User: How does this starting minibinder sit on its target, an ester cyclase from Actinomycetes?

Target: MTTTEQNLRTARAWLLDAFNNHRVEAVPDYISEHYINVGTTALTGHEAGRAVIAQADMWAPDRHIDIRYLTATDDVVMVLFTLSGTHSGTFQDIPATGRRFSVWMSDVFRFDDAGKMIEGWVIGKGDLRAALADQSH

Starting binder: SEDEEDARELADSIFRFLEREAEDGNAEKAFRLISAFLKQIARESGVDDDVVDAVIDLIRSYASQGSGEGSEDLREQIKESLERIFARVISSD

A model of the two together, with the target as the first chain:
């Protein structure tokens, strides 16, 4: 199995196994202790991975990820997916609405030589705030 | 439309990613990633291979020019082409 194939599998498992399935204990299996989110002052290392799971557990505990495209080259993986669920807790300044949502997200992850994610970059995302404000049920 | 606005945002964000990576000395790696991603879209979503190949060629030309006189026209062409591709992809099933 090539390094790019391994990196692709790791990114998929991070999203589908660890993040989507609430497995905070699995974070060190996917994420480097030196991990950073490019362009943000958020937590780093394993704490960043644990925090993103804990935050999503708070406002979208029934979340589901549908990976639409997943591409690996060199030491990087790009993913385009949708995140769906029920807005069951406070998201930023928006109290729980109970509404179903579905938003797209696209990320790039860079991997170190140990096969762990060491950098993450949110390329783009749908406007979740607007989606939660929409009353078109 | 909302899908067109989302497609434009994704295209703008990918272009910013390409520019930032070029500034950091990673232009070729970023180009290979985006090219491979666009080719996957063609194989799996039915976007015409010729459309994807044309965008890849525009991005390659932009990277080889640097920030010269024609680069603003290339930037706009790239953004418009990415927007058309992503409008198809971002649409919900």
């Amino acid at each position: 199995m090539t390094t790019t194939e391994q990196n692709l599998r790791t990114a998929r498992a991070w999203l589908l196994d660890a993040f989507n399935n609430h497995r905070v204990e699995a974070v060190p299996d996917y994420i480097s202790e030196h991990y950073i989110n490019v362009g943000t002052t958020a937590l780093t290392g394993h704490e960043a991975g644990r925090a993103v799971i804990a935050q999503a557990d708070m406002w979208a505990p029934d979340r589901h990820i549908d990976i639409r495209y997943l591409t690996a080259t060199d030491d990087v993986v790009m993913v385009l997916f949708t995140l769906s669920g029920t807005h069951s807790g406070t998201f930023q300044d928006i109290p729980a609405t109970g509404r179903r949502f579905s938003v797209w997200m696209s990320d790039v992850f860079r991997f170190d030589d140990a096969g762990k994610m060491i950098e993450g970059w949110v390329i783009g995302k749908g406007d979740l705030r607007a989606a939660l404000a929409d009353q078109s049920h | 439309s909302e899908d067109e606005e989302d497609a434009r945002e994704l295209a703008d964000s990918i272009f910013r990613f390409l520019e930032r990576e070029a500034e950091d000395g990673n232009a070729e790696k970023a180009f290979r990633l985006i090219s491979a991603f666009l080719k996957q879209i063609a194989r799996e979503s039915g976007v015409d291979d010729d459309v994807v190949d044309a965008v890849i060629d525009l991005i390659r030309s932009y990277a080889s020019q640097g920030s010269g006189e024609g680069s603003e026209d290339l930037r706009e062409q790239i953004k418009e082409s990415l927007e058309r591709i992503f409008a198809r992809v971002i649409s919900s099933d």

Advisor: It lies against the target's strands. Binder helix 1 covers target Trp104, Trp121 and Ile123, helix 2 runs from Tyr69 to Met78, and helix 4 reaches Tyr69 and Trp104. All structures and binding changes here are computed, not observed. Each design is compared with the template, the best design so far.

User: What does F17V/R20L/A36L do?

Advisor: It is expected to reduce affinity sharply. Binder Phe17 rests on target Val108, Trp121 and Ile123, whereas the smaller valine only grazes Ile123. Neither new leucine holds a contact, and the binder shifts. Lost aromatic packing may matter, though the replacements are not separated.

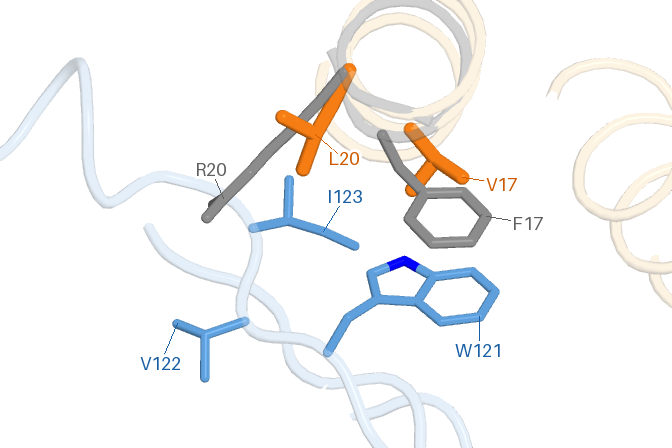
F17V and R20L near target Trp121 and Ile123, with the old binder overlaid on the new pose, old side chains gray, new ones orange and target residues blue. Here and below, any dashes link polar atoms that lie close in one sampled model; some don't hold up in repeat predictions, and the text doesn't count them.

User: And I14Y?

Advisor: This design outperforms the start in silico and becomes the template. Binder Ile14 touches just target Met78. Tyrosine also reaches Ile123 and hydrogen-bonds to Ser106, suggesting that a long ring with a polar tip suits this partly greasy, partly polar spot.

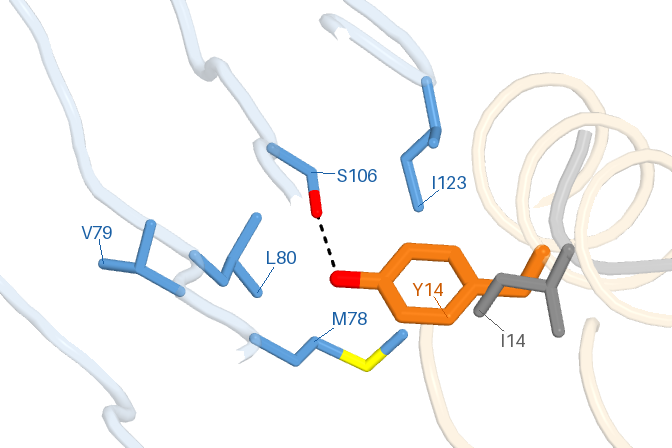
I14Y with target Met78, Ser106 and Ile123.

User: How does R16M/A36Q fare?

Advisor: It underperforms badly in silico. Binder position 16 has little contact either way. Gln36 adds hydrogen bonds to target Thr71 and the Ala72 backbone, but binder Gln40 loses its bond to Thr71 and Phe17 leaves Ile123. The new bonds may come at the expense of existing contacts.

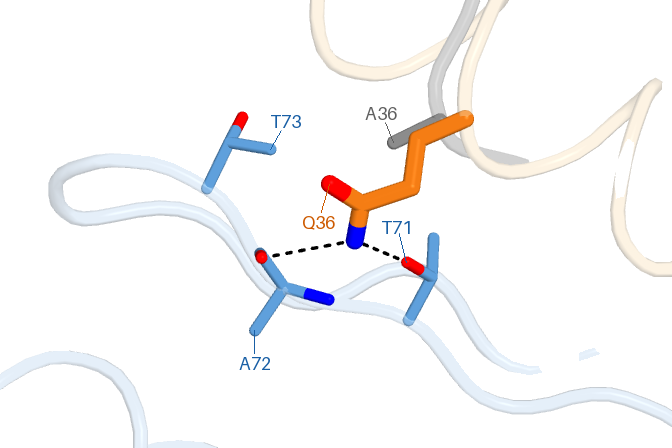
A36Q with target Thr71, Ala72 and Thr73.

User: What about Y14I/R32K?

Advisor: The pair is expected to reduce affinity. Binder Lys32 keeps arginine's salt bridge to target Asp74, while Ile14 gives up Ser106 and Ile123. Given the earlier single replacement, losing tyrosine is the likely cause.

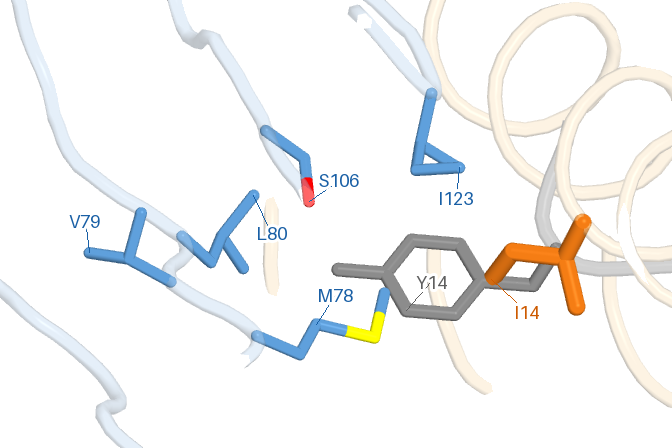
Y14I with target Met78, Ser106 and Ile123.

User: What happens with L33I/F37Q/D93I?

Advisor: Affinity is expected to be enhanced, and this becomes the template. Binder Ile33 trades target Val108 for Thr71, Ala72 and Thr73. Gln37 loses phenylalanine's contact with Leu80 but hydrogen-bonds to Thr71 and the Met78 backbone, which a phenyl ring cannot do. Position 93 surrenders its salt bridge to target Arg68. Helix 2 plausibly fits better, but no replacement earns individual credit.

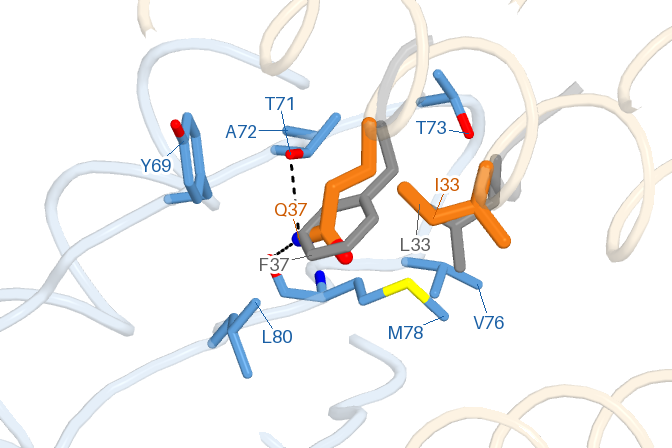
L33I and F37Q with target Thr71, Thr73, Met78 and Leu80.

User: And I33K/E44R/I90V?

Advisor: A large reduction in affinity is expected. The binder shifts: Lys33 leaves the patch around target Val76 and Met78 to pair with Glu119, Arg44 moves from Tyr69 to Thr71, and Val90 from Trp104 to Tyr69. A charge may be poorly tolerated in that largely nonpolar patch.

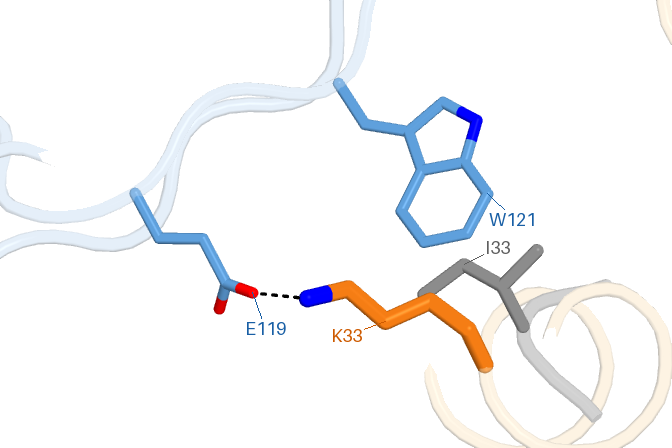
I33K with target Glu119 and Trp121, the old binder overlaid on the new pose.

User: What does E2R do?

Advisor: It performs about like the template in silico and is not kept. Binder Glu2 has no stable contact, whereas arginine bonds to the target's Ser102 backbone and forms a salt bridge with Asp134. Water may compete for these contacts at the interface's edge.

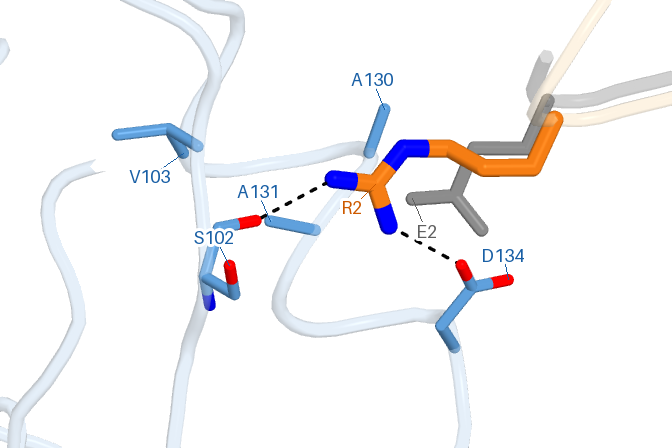
E2R with target Ser102, Ala131 and Asp134.

User: How about S13R/A36D/Q40M?

Advisor: It underperforms severely in silico, with no reliable placement on the target. In the template, binder Ser13 bonds to the target's Ile123 backbone and Gln40 to Thr71, while Ala36 sits at the fringe. Arginine might crowd position 13, but without a dependable structure that is conjecture.

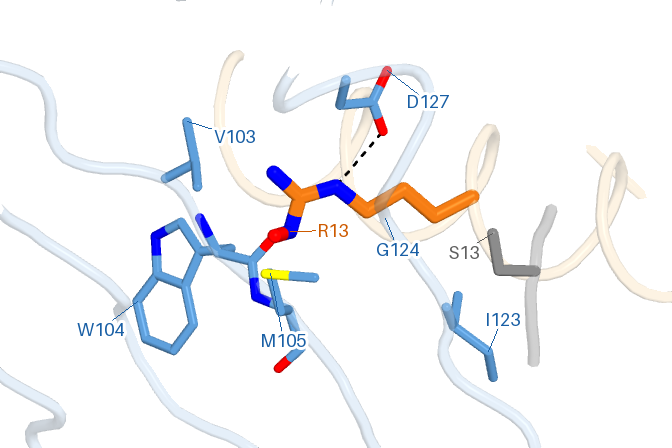
S13R with target Trp104, Ile123 and Gly124.

User: And D6Q/S13G?

Advisor: This is expected to enhance affinity and becomes the template. Binder Asp6 only brushes target Trp104, whereas glutamine packs against it, bonds to its backbone and touches Asp127. Gly13 forfeits serine's bond to Ile123, but binder Glu9 gains bonds to the target backbone at Gly124 and Lys125. Less charge near Asp127 and less bulk at 13 could both help.

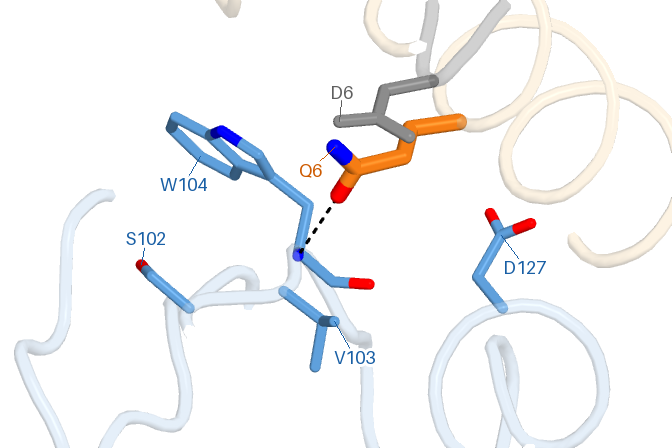
D6Q with target Trp104 and Asp127.

User: What does Q37R do?

Advisor: It underperforms in silico. Arginine retains the hydrogen bonds to target Thr71 and Met78 but stops packing against Thr71, and binder Ile33 loses Thr71 and Ala72. The longer, charged side chain seems to disturb helix 2's fit.

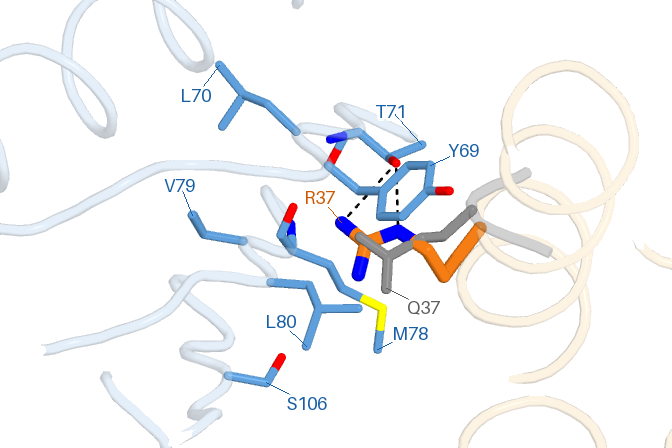
Q37R with target Tyr69, Thr71 and Met78.

User: How does E9D/R32I/I90Q compare?

Advisor: Reduced affinity is expected. Binder Glu9 hydrogen-bonds along the target backbone from Gly124 to Asp127. The shorter aspartate loses those bonds yet stays near Asp127's like charge. Ile32 swaps the Asp74 salt bridge for contact with Thr73, while Gln90 stays on Trp104. Either polar loss could contribute.

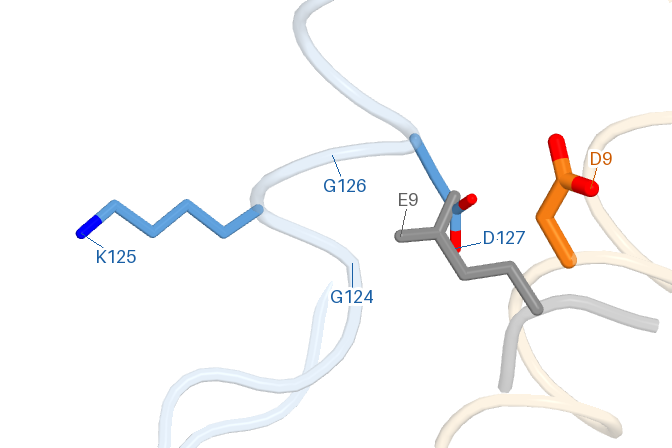
E9D with target Gly124, Lys125, Gly126 and Asp127.

User: And E5R/Y14L/I90K?

Advisor: In silico, it underperforms the template. Binder Arg5 gains a salt bridge to target Asp127 and Lys90 still touches Trp104, but Leu14 keeps only Met78, and Glu9 loses bonds to Gly124 and Lys125. This is consistent with position 14 preferring tyrosine.

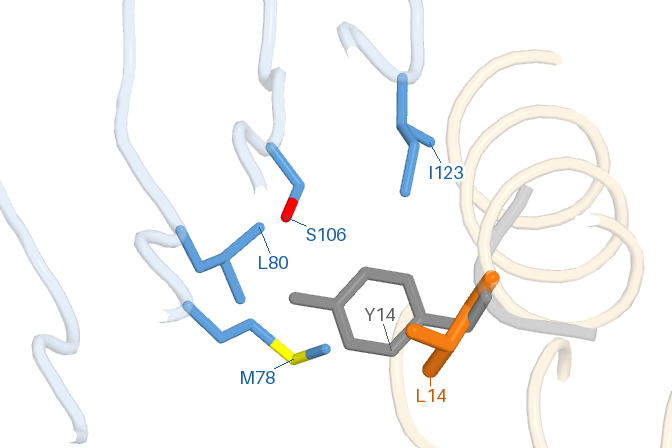
Y14L with target Met78, Ser106 and Ile123.

User: What about R32I/A36G/Q37R?

Advisor: It is expected to reduce affinity greatly. Binder position 32 loses its salt bridge to target Asp74, although Lys29 picks one up. Gly36 holds no contact, and Arg37 here lacks glutamine's hydrogen bonds. Q37R already underperforms alone, and glycine may additionally loosen the helix.

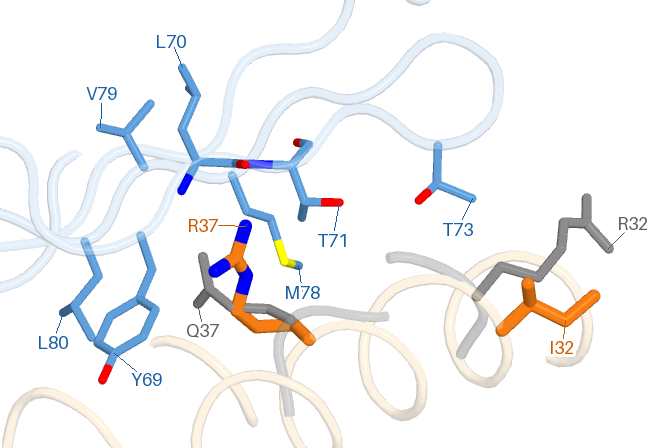
Q37R and R32I with target Thr71, Thr73 and Met78.

User: What does I90L do?

Advisor: Affinity is expected to stay much the same, so the template stands. Leucine lies against target Trp104 as isoleucine does, and the ring apparently accepts either shape.

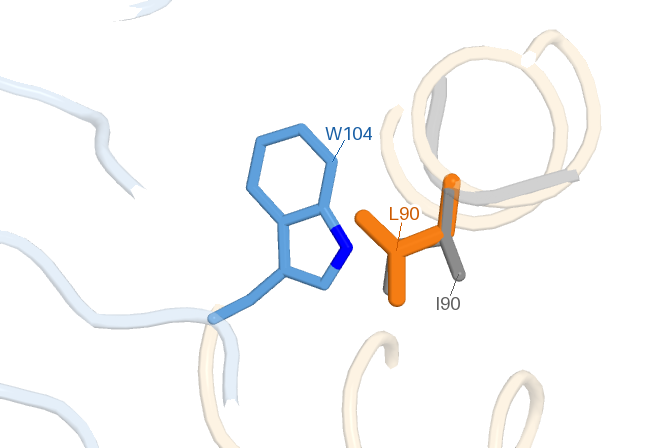
I90L with target Trp104.

User: And R20I/K29R?

Advisor: It roughly matches the template in silico and is not adopted. Binder Ile20 only skims target Val38, where arginine packs. Arg29 preserves lysine's salt bridge to Asp75 and adds Val76, but approaches the like-charged Arg110. Small gains and losses may cancel.

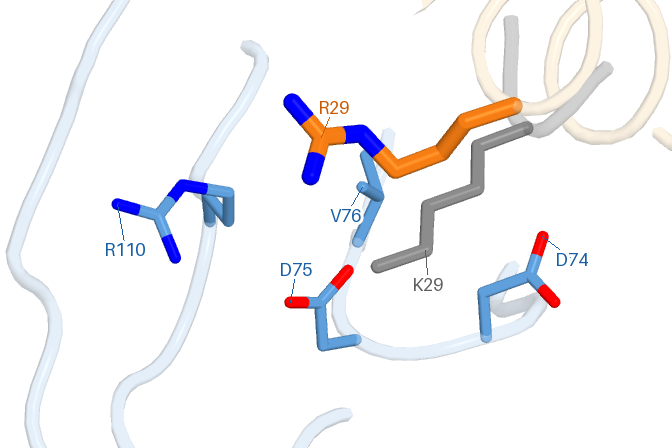
K29R with target Asp75, Val76 and Arg110.

User: How does R20W/E44R fare?

Advisor: The design underperforms in silico. Binder Trp20 keeps target Val38 and adds Trp121, while Arg44 stays on Tyr69. Elsewhere, binder Glu21 leaves Trp121 and Glu9 loses bonds to Gly124 and Lys125. The bulky ring may nudge helix 1, though the charge reversal could also contribute.

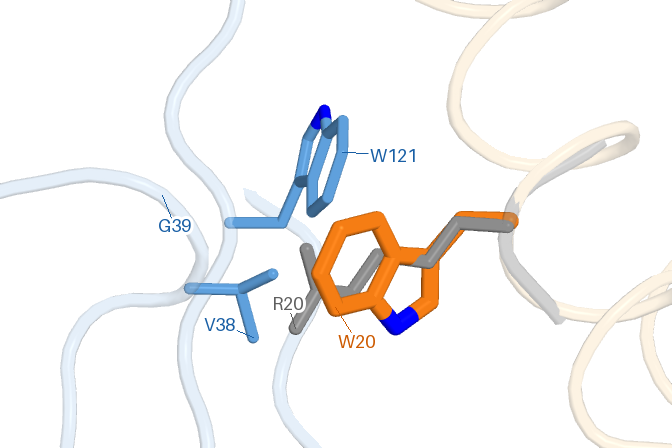
R20W with target Val38 and Trp121.

User: Which design is best overall?

Advisor: The template carrying D6Q/S13G/I14Y/L33I/F37Q/D93I, which far outperforms the start in silico and has a confidently predicted interface.

Final binder: SEDEEQARELADGYFRFLEREAEDGNAEKAFRIISAQLKQIARESGVDDDVVDAVIDLIRSYASQGSGEGSEDLREQIKESLERIFARVISSI

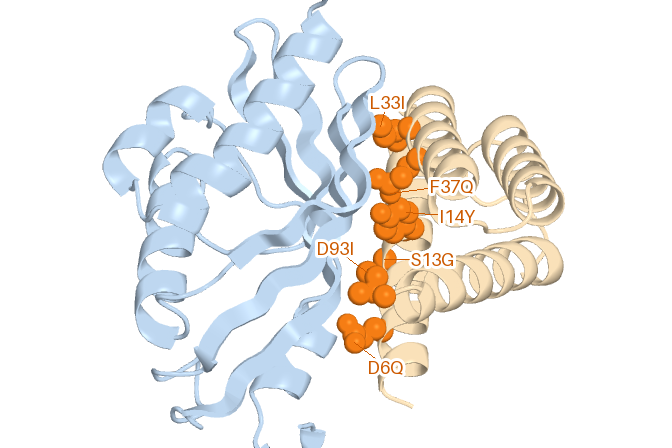
The final complex, with the target pale blue, the binder pale orange and side chains that differ from the start as orange spheres.

User: What does this target want from a binder?

Advisor: The predictions favor nonpolar packing around target Met78, with hydrogen bonds alongside. The clearest preferences, each supported by a single replacement, are binder Tyr14, which reaches target Ser106 and Ile123, and glutamine over arginine at 37, against target Thr71 and Met78.

Evidence from combined replacements is less certain. It favors an aromatic at binder 17 against target Val108 and Trp121, a branched hydrophobe at 33, a neutral amide at 6 by target Trp104, and glutamate at 9 to reach the target backbone from Gly124 to Asp127. The best design also keeps 13 and 36 small, has positive charges at 29 and 32 facing target Asp75 and Asp74, and takes isoleucine or leucine about equally well at 90.

The predictions argue against shrinking binder positions 9, 14 or 17, putting a positive charge at 33 or 37, and adding peripheral contacts at the cost of established ones.